Designing a minibinder against a bacterial MPN domain protein

Our target was a bacterial MPN domain-containing protein, or possibly one domain of it. The site was a short helix and the loops around it, where exposed hydrophobic side chains lay among acidic ones.

The target sequence was: MKMDSILPIRIPDALLNELYIHARSTYPYECCGWIEGSWEDHSTTVSRPCDNKQDEGNHPTAAERSAETAYVIEGPDLFEFNMKLDSQNPPVVIYHSHPNGRAYLSETDRQVATSPWGDGPSYPVQQLVIGIDSELVVESVLFAWEDSEMGFIEIARYSGANI

The starting binder, a helical protein of 66 residues, was: SEFKKLAKSFKNPLSAYRLNFLLQYAKQNGIDITYEKLKGVTEEEFDEAFKNFEEFEKFVEELRKQ

Predicted complex (target, then binder):
């Protein structure tokens, strides 16, 4: 009936490596995008990288976002994301990278991922954070909303890569 | 808040996410969308605005003009 939000969706190594390549391609800027899949069998199928424009003057000032980061999925990409939520292979994971090598949800990340009313996630998706630095992808960590915590908790960790 | 009550009133749970998207989109584009502008819109009308991005943009512009 209800989706089990704490059960990690399965992300194959090949798909994870695609996300790592995306994170490297934008370094030292953050990347973002989503993964499509199925809650019915907890599978993933394809990544959908987004163009993160936060560094080109289309972003609120740094005082409005934490220095640890803000990724921005904007306008048409976010509309596509929303339209796909009721499709056969909906978005199931939002991902972004941190160029400081640390794979955690910052306070700003948590605010973006939490509904404006504070009683659930903004979207019915898990959150993957990729820690990347100048030499390699350090690790990635998957988070999911947990009602008893009224917030996101870590539900899986993945090895990085020499990318 | 009034938007929280509106979101909770929807029969289709996806409509609540679409409301969140609308509010985020308006904020990102400097468009003022208030509860008063939305309160007369039925859930069916709201969901119809999301059939494609061009219709969505028209819907937002109609709300802005109120």
């Amino acid at each position: 009936m209800k989706m089990d939000s704490i059960l990690p969706i399965r992300i194959p190594d090949a798909l994870l490596n695609e996300l790592y390549i995306h994170a490297r391609s934008t370094y030292p800027y953050e990347c973002c995008g989503w993964i499509e899949g199925s809650w019915e069998d907890h599978s993933t199928t394809v990544s959908r990288p987004c163009d993160n424009k936060q560094d080109e003057g289309n972003h609120p000032t740094a005082a409005e976002r934490s220095a640890e980061t803000a990724y921005v999925i904007e306008g048409p990409d976010l509309f596509e994301f929303n339209m796909k939520l009721d499709s056969q292979n909906p978005p199931v994971v939002i991902y972004h990278s941190h160029p400081n090598g640390r794979a955690y949800l910052s306070e700003t990340d948590r605010q973006v991922a939490t509904s404006p009313w504070g009683d659930g996630p903004s979207y019915p998706v898990q959150q993957l954070v990729i820690g990347i630095d100048s030499e390699l992808v350090v690790e990635s960590v998957l988070f999911a909303w947990e009602d008893s915590e009224m917030g996101f908790i870590e539900i899986a960790r993945y090895s990085g890569a020499n990318i | 808040s009034e938007f929280k009550k509106l979101a909770k009133s929807f029969k289709n749970p996806l409509s609540a996410y679409r409301l969140n998207f609308l509010l985020q989109y308006a904020k990102q584009n400097g468009i003022d969308i208030t509860y008063e502008k939305l309160k007369g819109v039925t859930e069916e009308e709201f969901d119809e605005a999301f059939k494609n991005f061009e219709e969505f943009e028209k819907f937002v512009e109609e709300l802005r003009k109120q």

Every structure and binding outcome here was computed, and nothing was measured in a laboratory.

At the start, the binder's second helix laid Tyr17 and Phe21 across the site. Binder Phe50, Phe53 and Phe56 gathered around target Phe79, while the binder's first helix met the target loop carrying Trp117 and Asp119. A script chose the substitutions, and each variant was built on the current lead and compared with it.

Variant 1. Q24E changed a second-helix glutamine that grazed target Leu78 and Tyr123. Predicted binding was about unchanged relative to the starting design, which remained the lead. The glutamate found no lasting contact, suggesting that those glancing touches had contributed little.

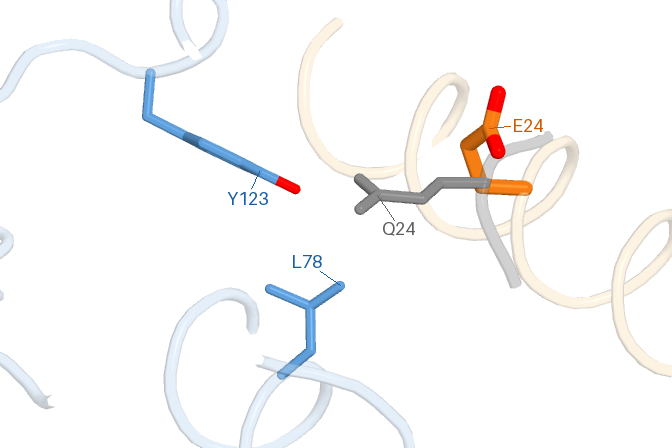
Q24E beside target Leu78 and Tyr123, with the old side chain in gray, the new one in orange and target residues in blue. Each close-up shows one of several predicted models, with close polar atoms joined by dashes; the text goes by what most predictions agree on, which may be fewer bonds.

Variant 2. N20F replaced a second-helix asparagine that rested on target Pro116. Introducing it left the expected affinity much as it was, and it was not kept. The phenylalanine reached target Pro116, Ser122 and Tyr123, so there was apparently room for a ring, but no clear reward for it.

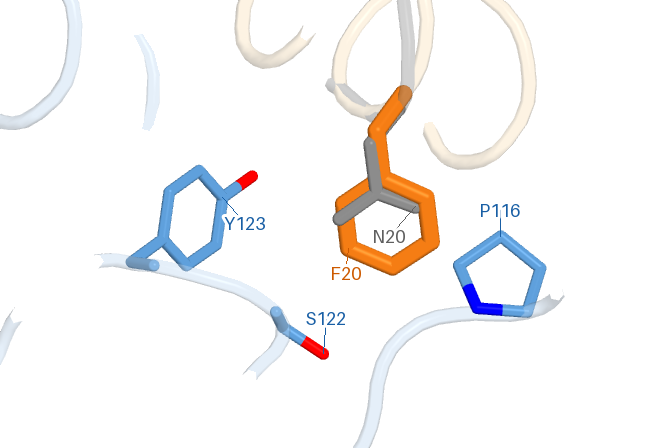
N20F with target Pro116, Ser122 and Tyr123.

Variant 3. Y17Q/K51R altered binder Tyr17, which lay against target Leu85, Ser122, Tyr123 and Pro124, and a fourth-helix lysine that brushed target Met83. The pair rendered the modelled binder less sticky and was dropped. Neither new residue could be placed reliably. Losing the broad tyrosine ring was a plausible cause, although the two effects could not be separated.

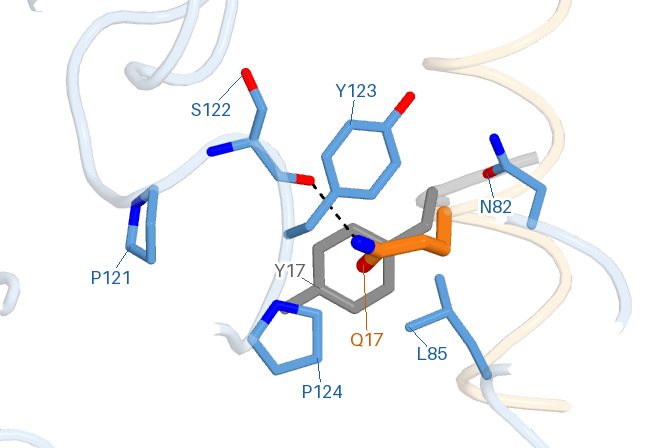
Y17Q with target Leu85, Ser122, Tyr123 and Pro124.

Variant 4. F21I/N52I changed binder Phe21, seated on target Leu78, Phe79 and Asn82, and a loop asparagine at the edge of target Phe79. Predicted recognition was intact but no better, so the lead stood. Binder Ile21 met target Leu78, Asn82 and Tyr123, while binder Ile52 stayed peripheral. Elsewhere, binder Arg18 hydrogen-bonded to target Asn82, and binder Leu19 and Asn20 reached target Trp117, perhaps offsetting the missing ring.

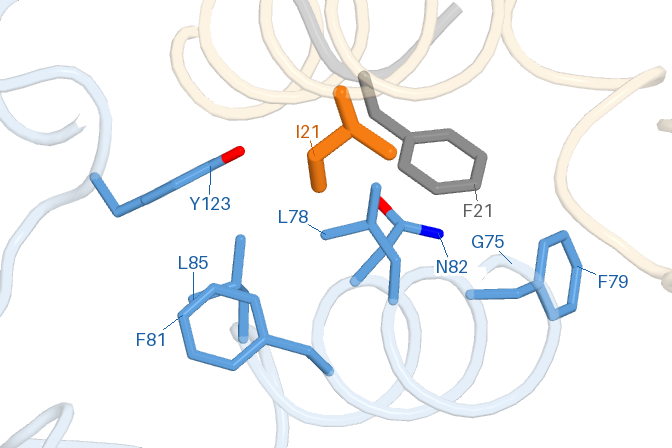
F21I with target Leu78, Phe79, Asn82 and Tyr123.

Variant 5. S15K/K37H changed residues in the second and third helices, neither in steady contact with the target. Its computed effect was to strengthen binding, and it became the current lead. The new side chains also stayed out of contact. Binder Arg18 settled against target Met83, and binder Leu14 left target Leu85, but these shifts did not clearly explain the gain.

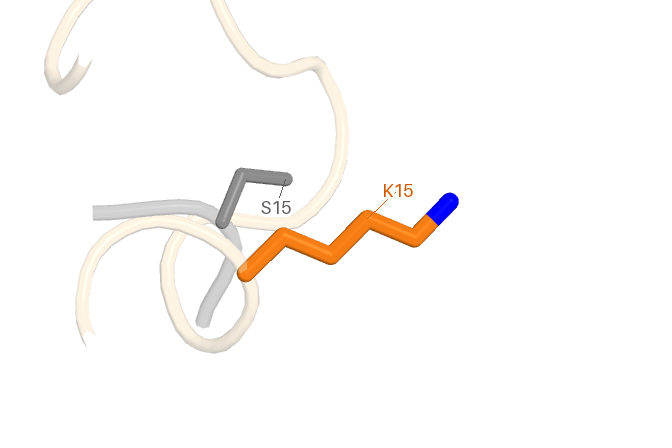
S15K, with no target residue near enough to be drawn.

Variant 6. A7K/Q24E replaced a first-helix alanine that just reached target Trp117, and the glutamine that in this lead hydrogen-bonded to target Tyr123. Predicted binding improved, and both substitutions were carried forward. Binder Lys7 lay along target Trp117 and formed a salt bridge with Asp119, while binder Lys4 lost its own bridge to that aspartate. Binder Glu24, Leu14 and Leu23 now leaned on target Leu78, Met1 and Trp117, respectively. Lysine's hydrocarbon stem and positive tip plausibly suited a tryptophan beside an acid. Q24E alone had been neutral on an earlier lead, which pointed toward A7K without proving its role.

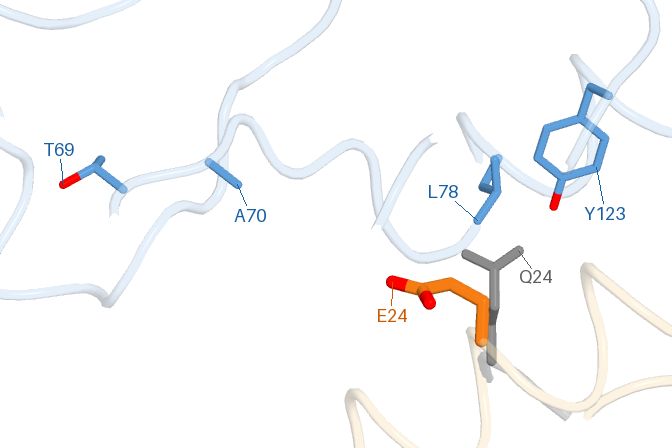
Q24E with target Thr69, Ala70, Leu78 and Tyr123.

Variant 7. K4L replaced the first-helix lysine that still rested against target Trp117 and Asp119. Introducing it increased the predicted affinity, giving a new lead. Leucine touched the same residues. With binder Lys7 supplying the salt bridge, position 4 was probably better served by a hydrophobic side chain that could cover the tryptophan without burying a charge.

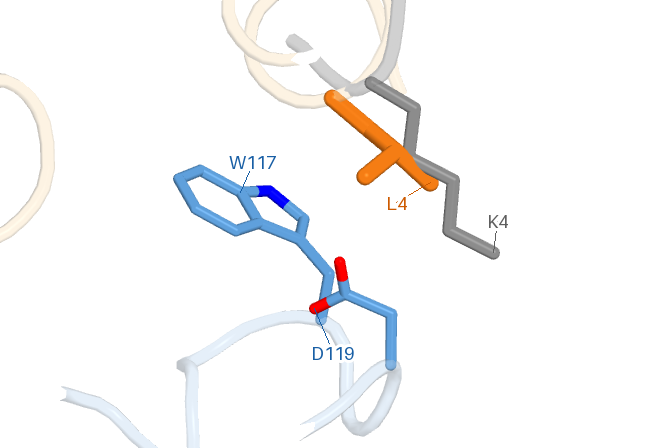
K4L with target Trp117 and Asp119.

Variant 8. D47E lengthened an acidic fourth-helix residue that had no regular partner on the target. It made the binder stickier in the prediction and joined the lead. The glutamate had no such partner either. A hydrogen bond appeared between binder loop residue Asn12 and target Asp86, but the contacts did not reveal how the substitution might have brought that about.

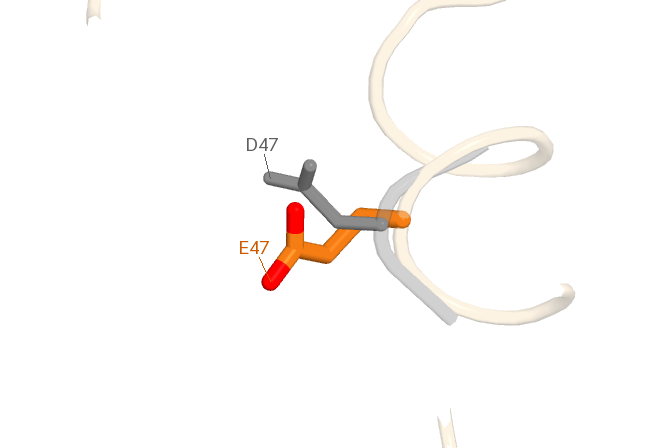
D47E, with no target residue close enough to show.

Variant 9. R18D reversed the charge of the second-helix arginine lying on target Met83. Modelled recognition was far poorer, and the variant was set aside. The aspartate hydrogen-bonded to target Asn82, but the Met83 contact disappeared, as did the bond from binder Asn12 to target Asp86. A short acid probably covered the methionine poorly and sat uneasily near that acidic target residue.

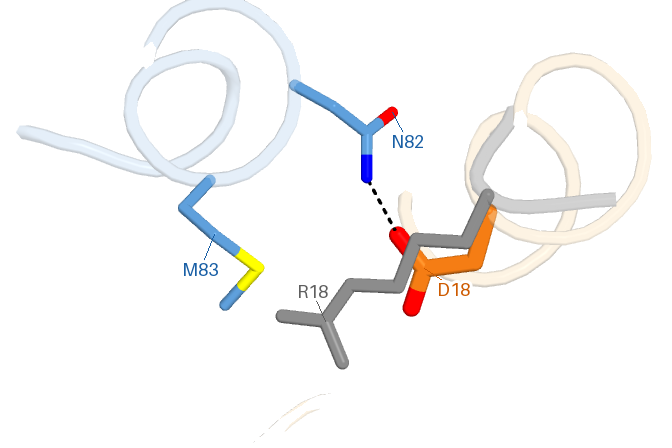
R18D with target Asn82 and Met83.

Variant 10. E24D/F53M shortened the glutamate resting on target Leu78 and replaced a fifth-helix ring that covered target Gly75, Pro76 and Phe79. What it did to predicted binding was weaken it, so the lead stayed. Binder Asp24 only skimmed target Leu78 and Tyr123, and binder Met53 held only Phe79. Binder Lys15 gained target Asp86, but binder Tyr25 left target Gly75, and binder Gln28 lost its hydrogen bond to the target's Ile73 backbone. Thinner packing at either substituted position could have been responsible.

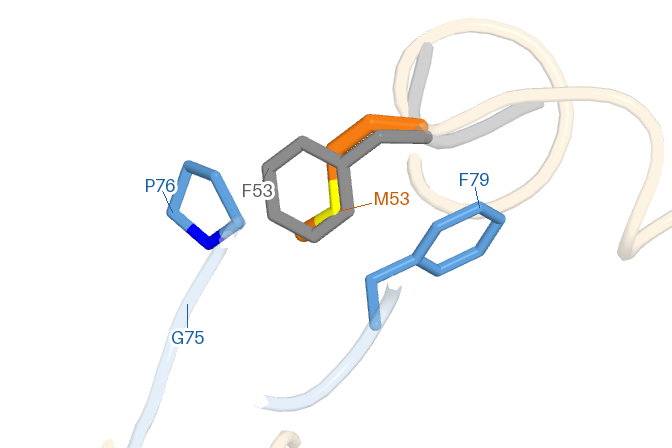
F53M with target Gly75, Pro76 and Phe79.

Variant 11. F53L changed only that ring over target Gly75, Pro76 and Phe79. Computed binding weakened relative to the current lead, and phenylalanine was retained. Leucine kept Pro76 and Phe79 but missed Gly75. Hydrophobicity alone seemed insufficient here, probably because a flat ring could span more of the start of the target helix.

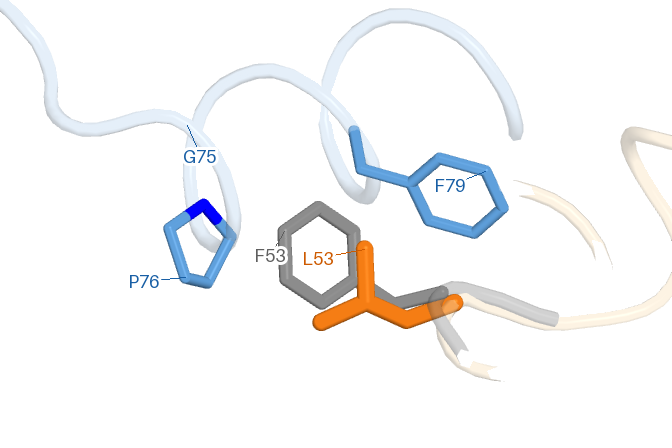
F53L with target Gly75, Pro76 and Phe79.

Variant 12. N20P replaced the asparagine that by now hydrogen-bonded to the backbone of target Ser122. Introducing it sharply decreased the expected affinity, and it was discarded. Proline touched target Trp117 and lacked that bond. Since phenylalanine had been tolerated here earlier, the likelier problem was proline's tendency to disrupt a helix, in this case one central to the interface.

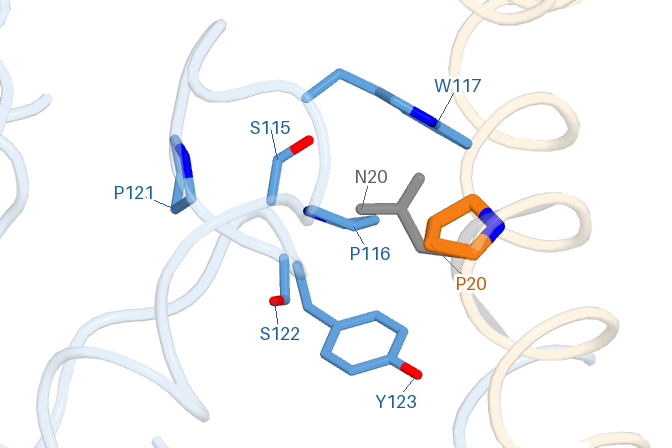
N20P with target Pro116, Trp117, Ser122 and Tyr123.

Variant 13. Q28I replaced a second-helix glutamine that hydrogen-bonded to the target backbone at Ile73 and Gly75. It left the modelled binder less sticky and was not adopted. Isoleucine lay against target Glu74, while binder Leu4 and Tyr25 lost target Trp117 and Gly75, respectively. The glutamine's amide had probably secured this end of the helix in a way that a hydrocarbon could not.

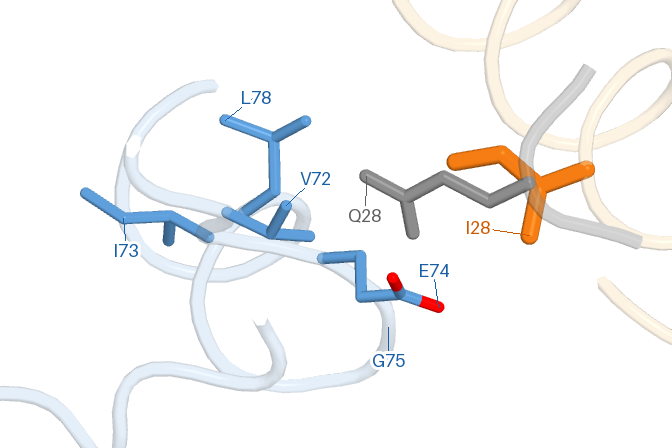
Q28I with target Ile73, Glu74 and Gly75.

Variant 14. F50Y added a hydroxyl to the fourth-helix ring nestled against target Phe79 and Met83. Predicted recognition was poorer, and the lead held. Tyrosine kept the same partners. Binder Leu14 gained target Met1, but binder Asn12 lost its bond to target Asp86 and binder Tyr17 left target Leu85. The hydroxyl may have been awkward to accommodate in this nonpolar patch.

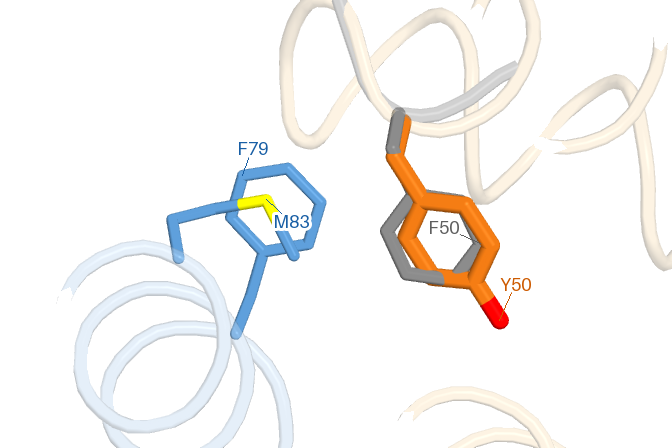
F50Y with target Phe79 and Met83.

Variant 15. L4H replaced the leucine lying against target Trp117 and Asp119. Its modelled effect was to weaken binding, so leucine stayed. Histidine hydrogen-bonded to Asp119 but no longer covered Trp117. An added polar bond apparently did not repay the loss of hydrophobic packing.

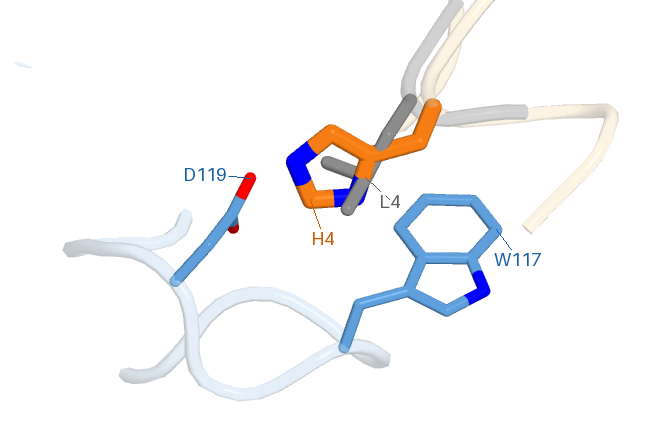
L4H with target Trp117 and Asp119.

Variant 16. K7P replaced the lysine that lay along target Trp117 and paired with Asp119. Predicted binding fell far below that of the current lead, which was kept. Proline made no lasting contact. Binder Phe3 and Leu4 both left Trp117, and Leu4 also left Asp119, although binder Asn20 gained target Pro116. Beyond removing the salt bridge, proline probably distorted the first helix.

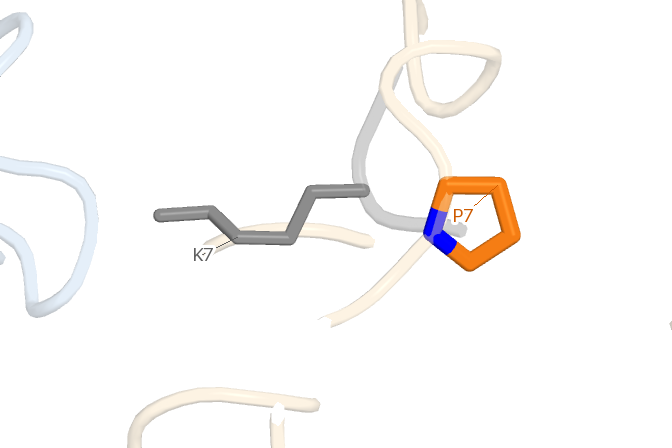
K7P, with the old binder laid onto the new pose and no target residue near enough to be drawn.

Variant 17. L4Y/N52F put rings in place of the leucine on target Trp117 and Asp119 and the loop asparagine grazing target Phe79. Introducing the pair greatly decreased the computed affinity, and neither was kept. Binder Tyr4 only brushed Asp119, binder Phe52 remained marginal at Phe79, and binder Tyr25 left target Gly75. The loss of tryptophan packing echoed L4H, though N52F may also have contributed.

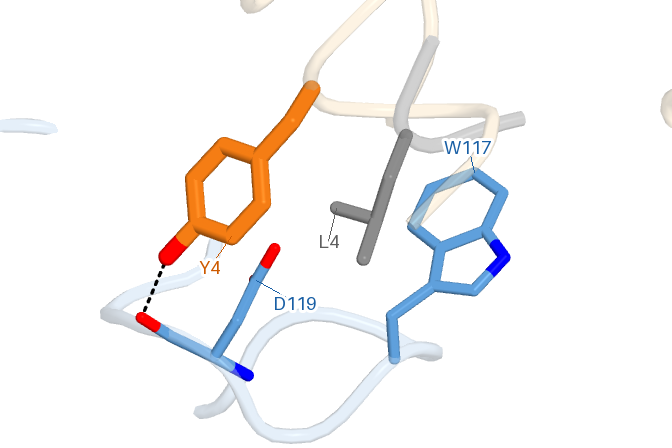
L4Y with target Trp117 and Asp119.

Variant 18. F21Q/Q28D changed the ring seated on target Leu78, Phe79, Asn82 and Tyr123, and the glutamine bonded to the target backbone at Ile73 and Gly75. Predicted recognition was much poorer, and the pair was dropped. Binder Gln21 kept those partners except Tyr123, while binder Asp28 lost the backbone bonds and sat near target Glu74. Binder Tyr25 left target Gly75, and binder Ser1 gained a hydrogen bond to target Trp117. Charge repulsion and a polar amide on a hydrophobic patch were both plausible costs.

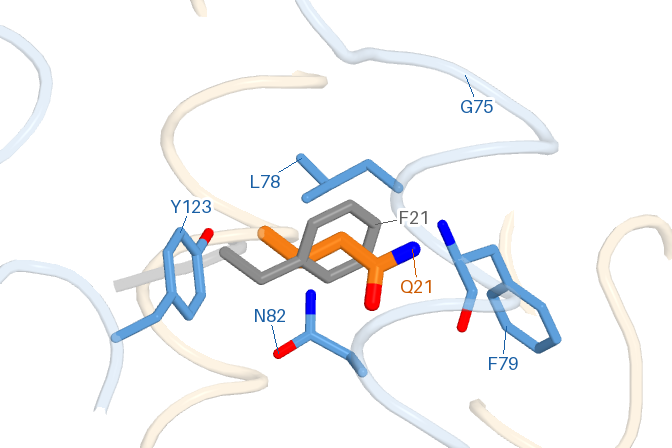
F21Q with target Leu78, Phe79, Asn82 and Tyr123.

Variant 19. Y17Q/N52W replaced the tyrosine spanning target Leu85, Ser122, Tyr123 and Pro124, and the asparagine at the fringe of target Phe79. Its predicted effect was to weaken binding severely, leaving the lead in place. Binder Gln17 held only Tyr123, and binder Trp52 hardly reached Phe79. Binder Arg18 gained a salt bridge with target Asp86 and binder Asn20 met target Trp117, but the hydrogen bonds from binder Asn12 and Asn20 vanished, along with the packing of binder Tyr25. Both variants containing Y17Q had now fared worse, which implicated the tyrosine, though it was never changed alone.

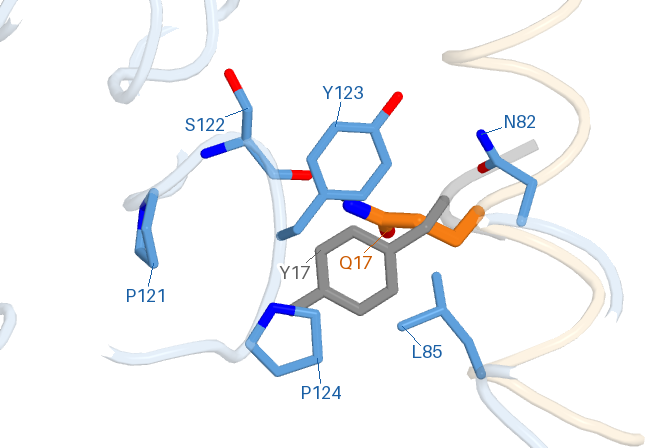
Y17Q with target Leu85, Ser122, Tyr123 and Pro124.

The best design overall was therefore variant 8, which carried K4L/A7K/S15K/Q24E/K37H/D47E. It was predicted to bind far better than the starting design, and its interface was modelled with confidence.

Its sequence was: SEFLKLKKSFKNPLKAYRLNFLLEYAKQNGIDITYEHLKGVTEEEFEEAFKNFEEFEKFVEELRKQ

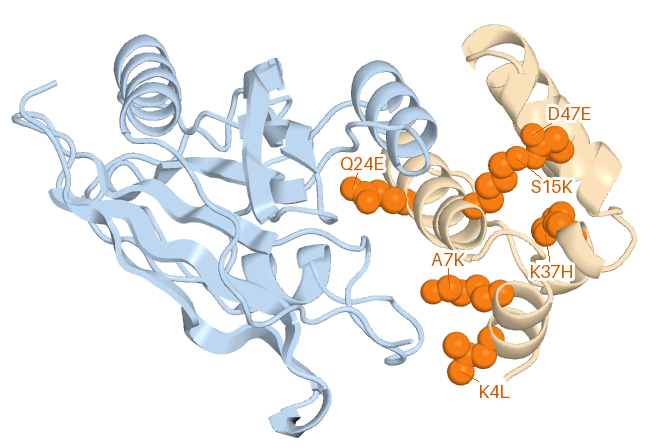
The whole final complex, with the target in pale blue, the binder in pale orange and the side chains that differ from the start as orange spheres.

So what did this target want from a binder? At target Trp117 and Asp119, the predictions favored leucine at binder position 4 and a design with lysine at 7, combining hydrophobic cover with a salt bridge. Binder Phe3 and Leu23 also flanked the tryptophan. Around target Phe79, they favored phenylalanines at binder positions 50 and 53, alongside Phe56, which was never varied.

Along the binder's second helix, the favored pattern was a broad aromatic at 17, a long positive side chain at 18, a hydrophobic residue at 21, and a glutamine at 28 to hydrogen-bond with the target backbone. The evidence at 17 and 21 came only from paired substitutions. Position 20 accepted asparagine or phenylalanine, and 24 accepted glutamine or glutamate. Some predicted gains also came from substitutions outside the interface, for reasons that remained unclear.

The predictions argued most strongly against proline at binder positions 7 and 20, and against an acid at 18 or possibly 28, near the target's own negative charges. They also disfavored a hydroxyl on the ring at 50, an aliphatic replacement at 53, and side chains at 4 that gave up the tryptophan. Larger residues at 52 never gained more than a glancing contact.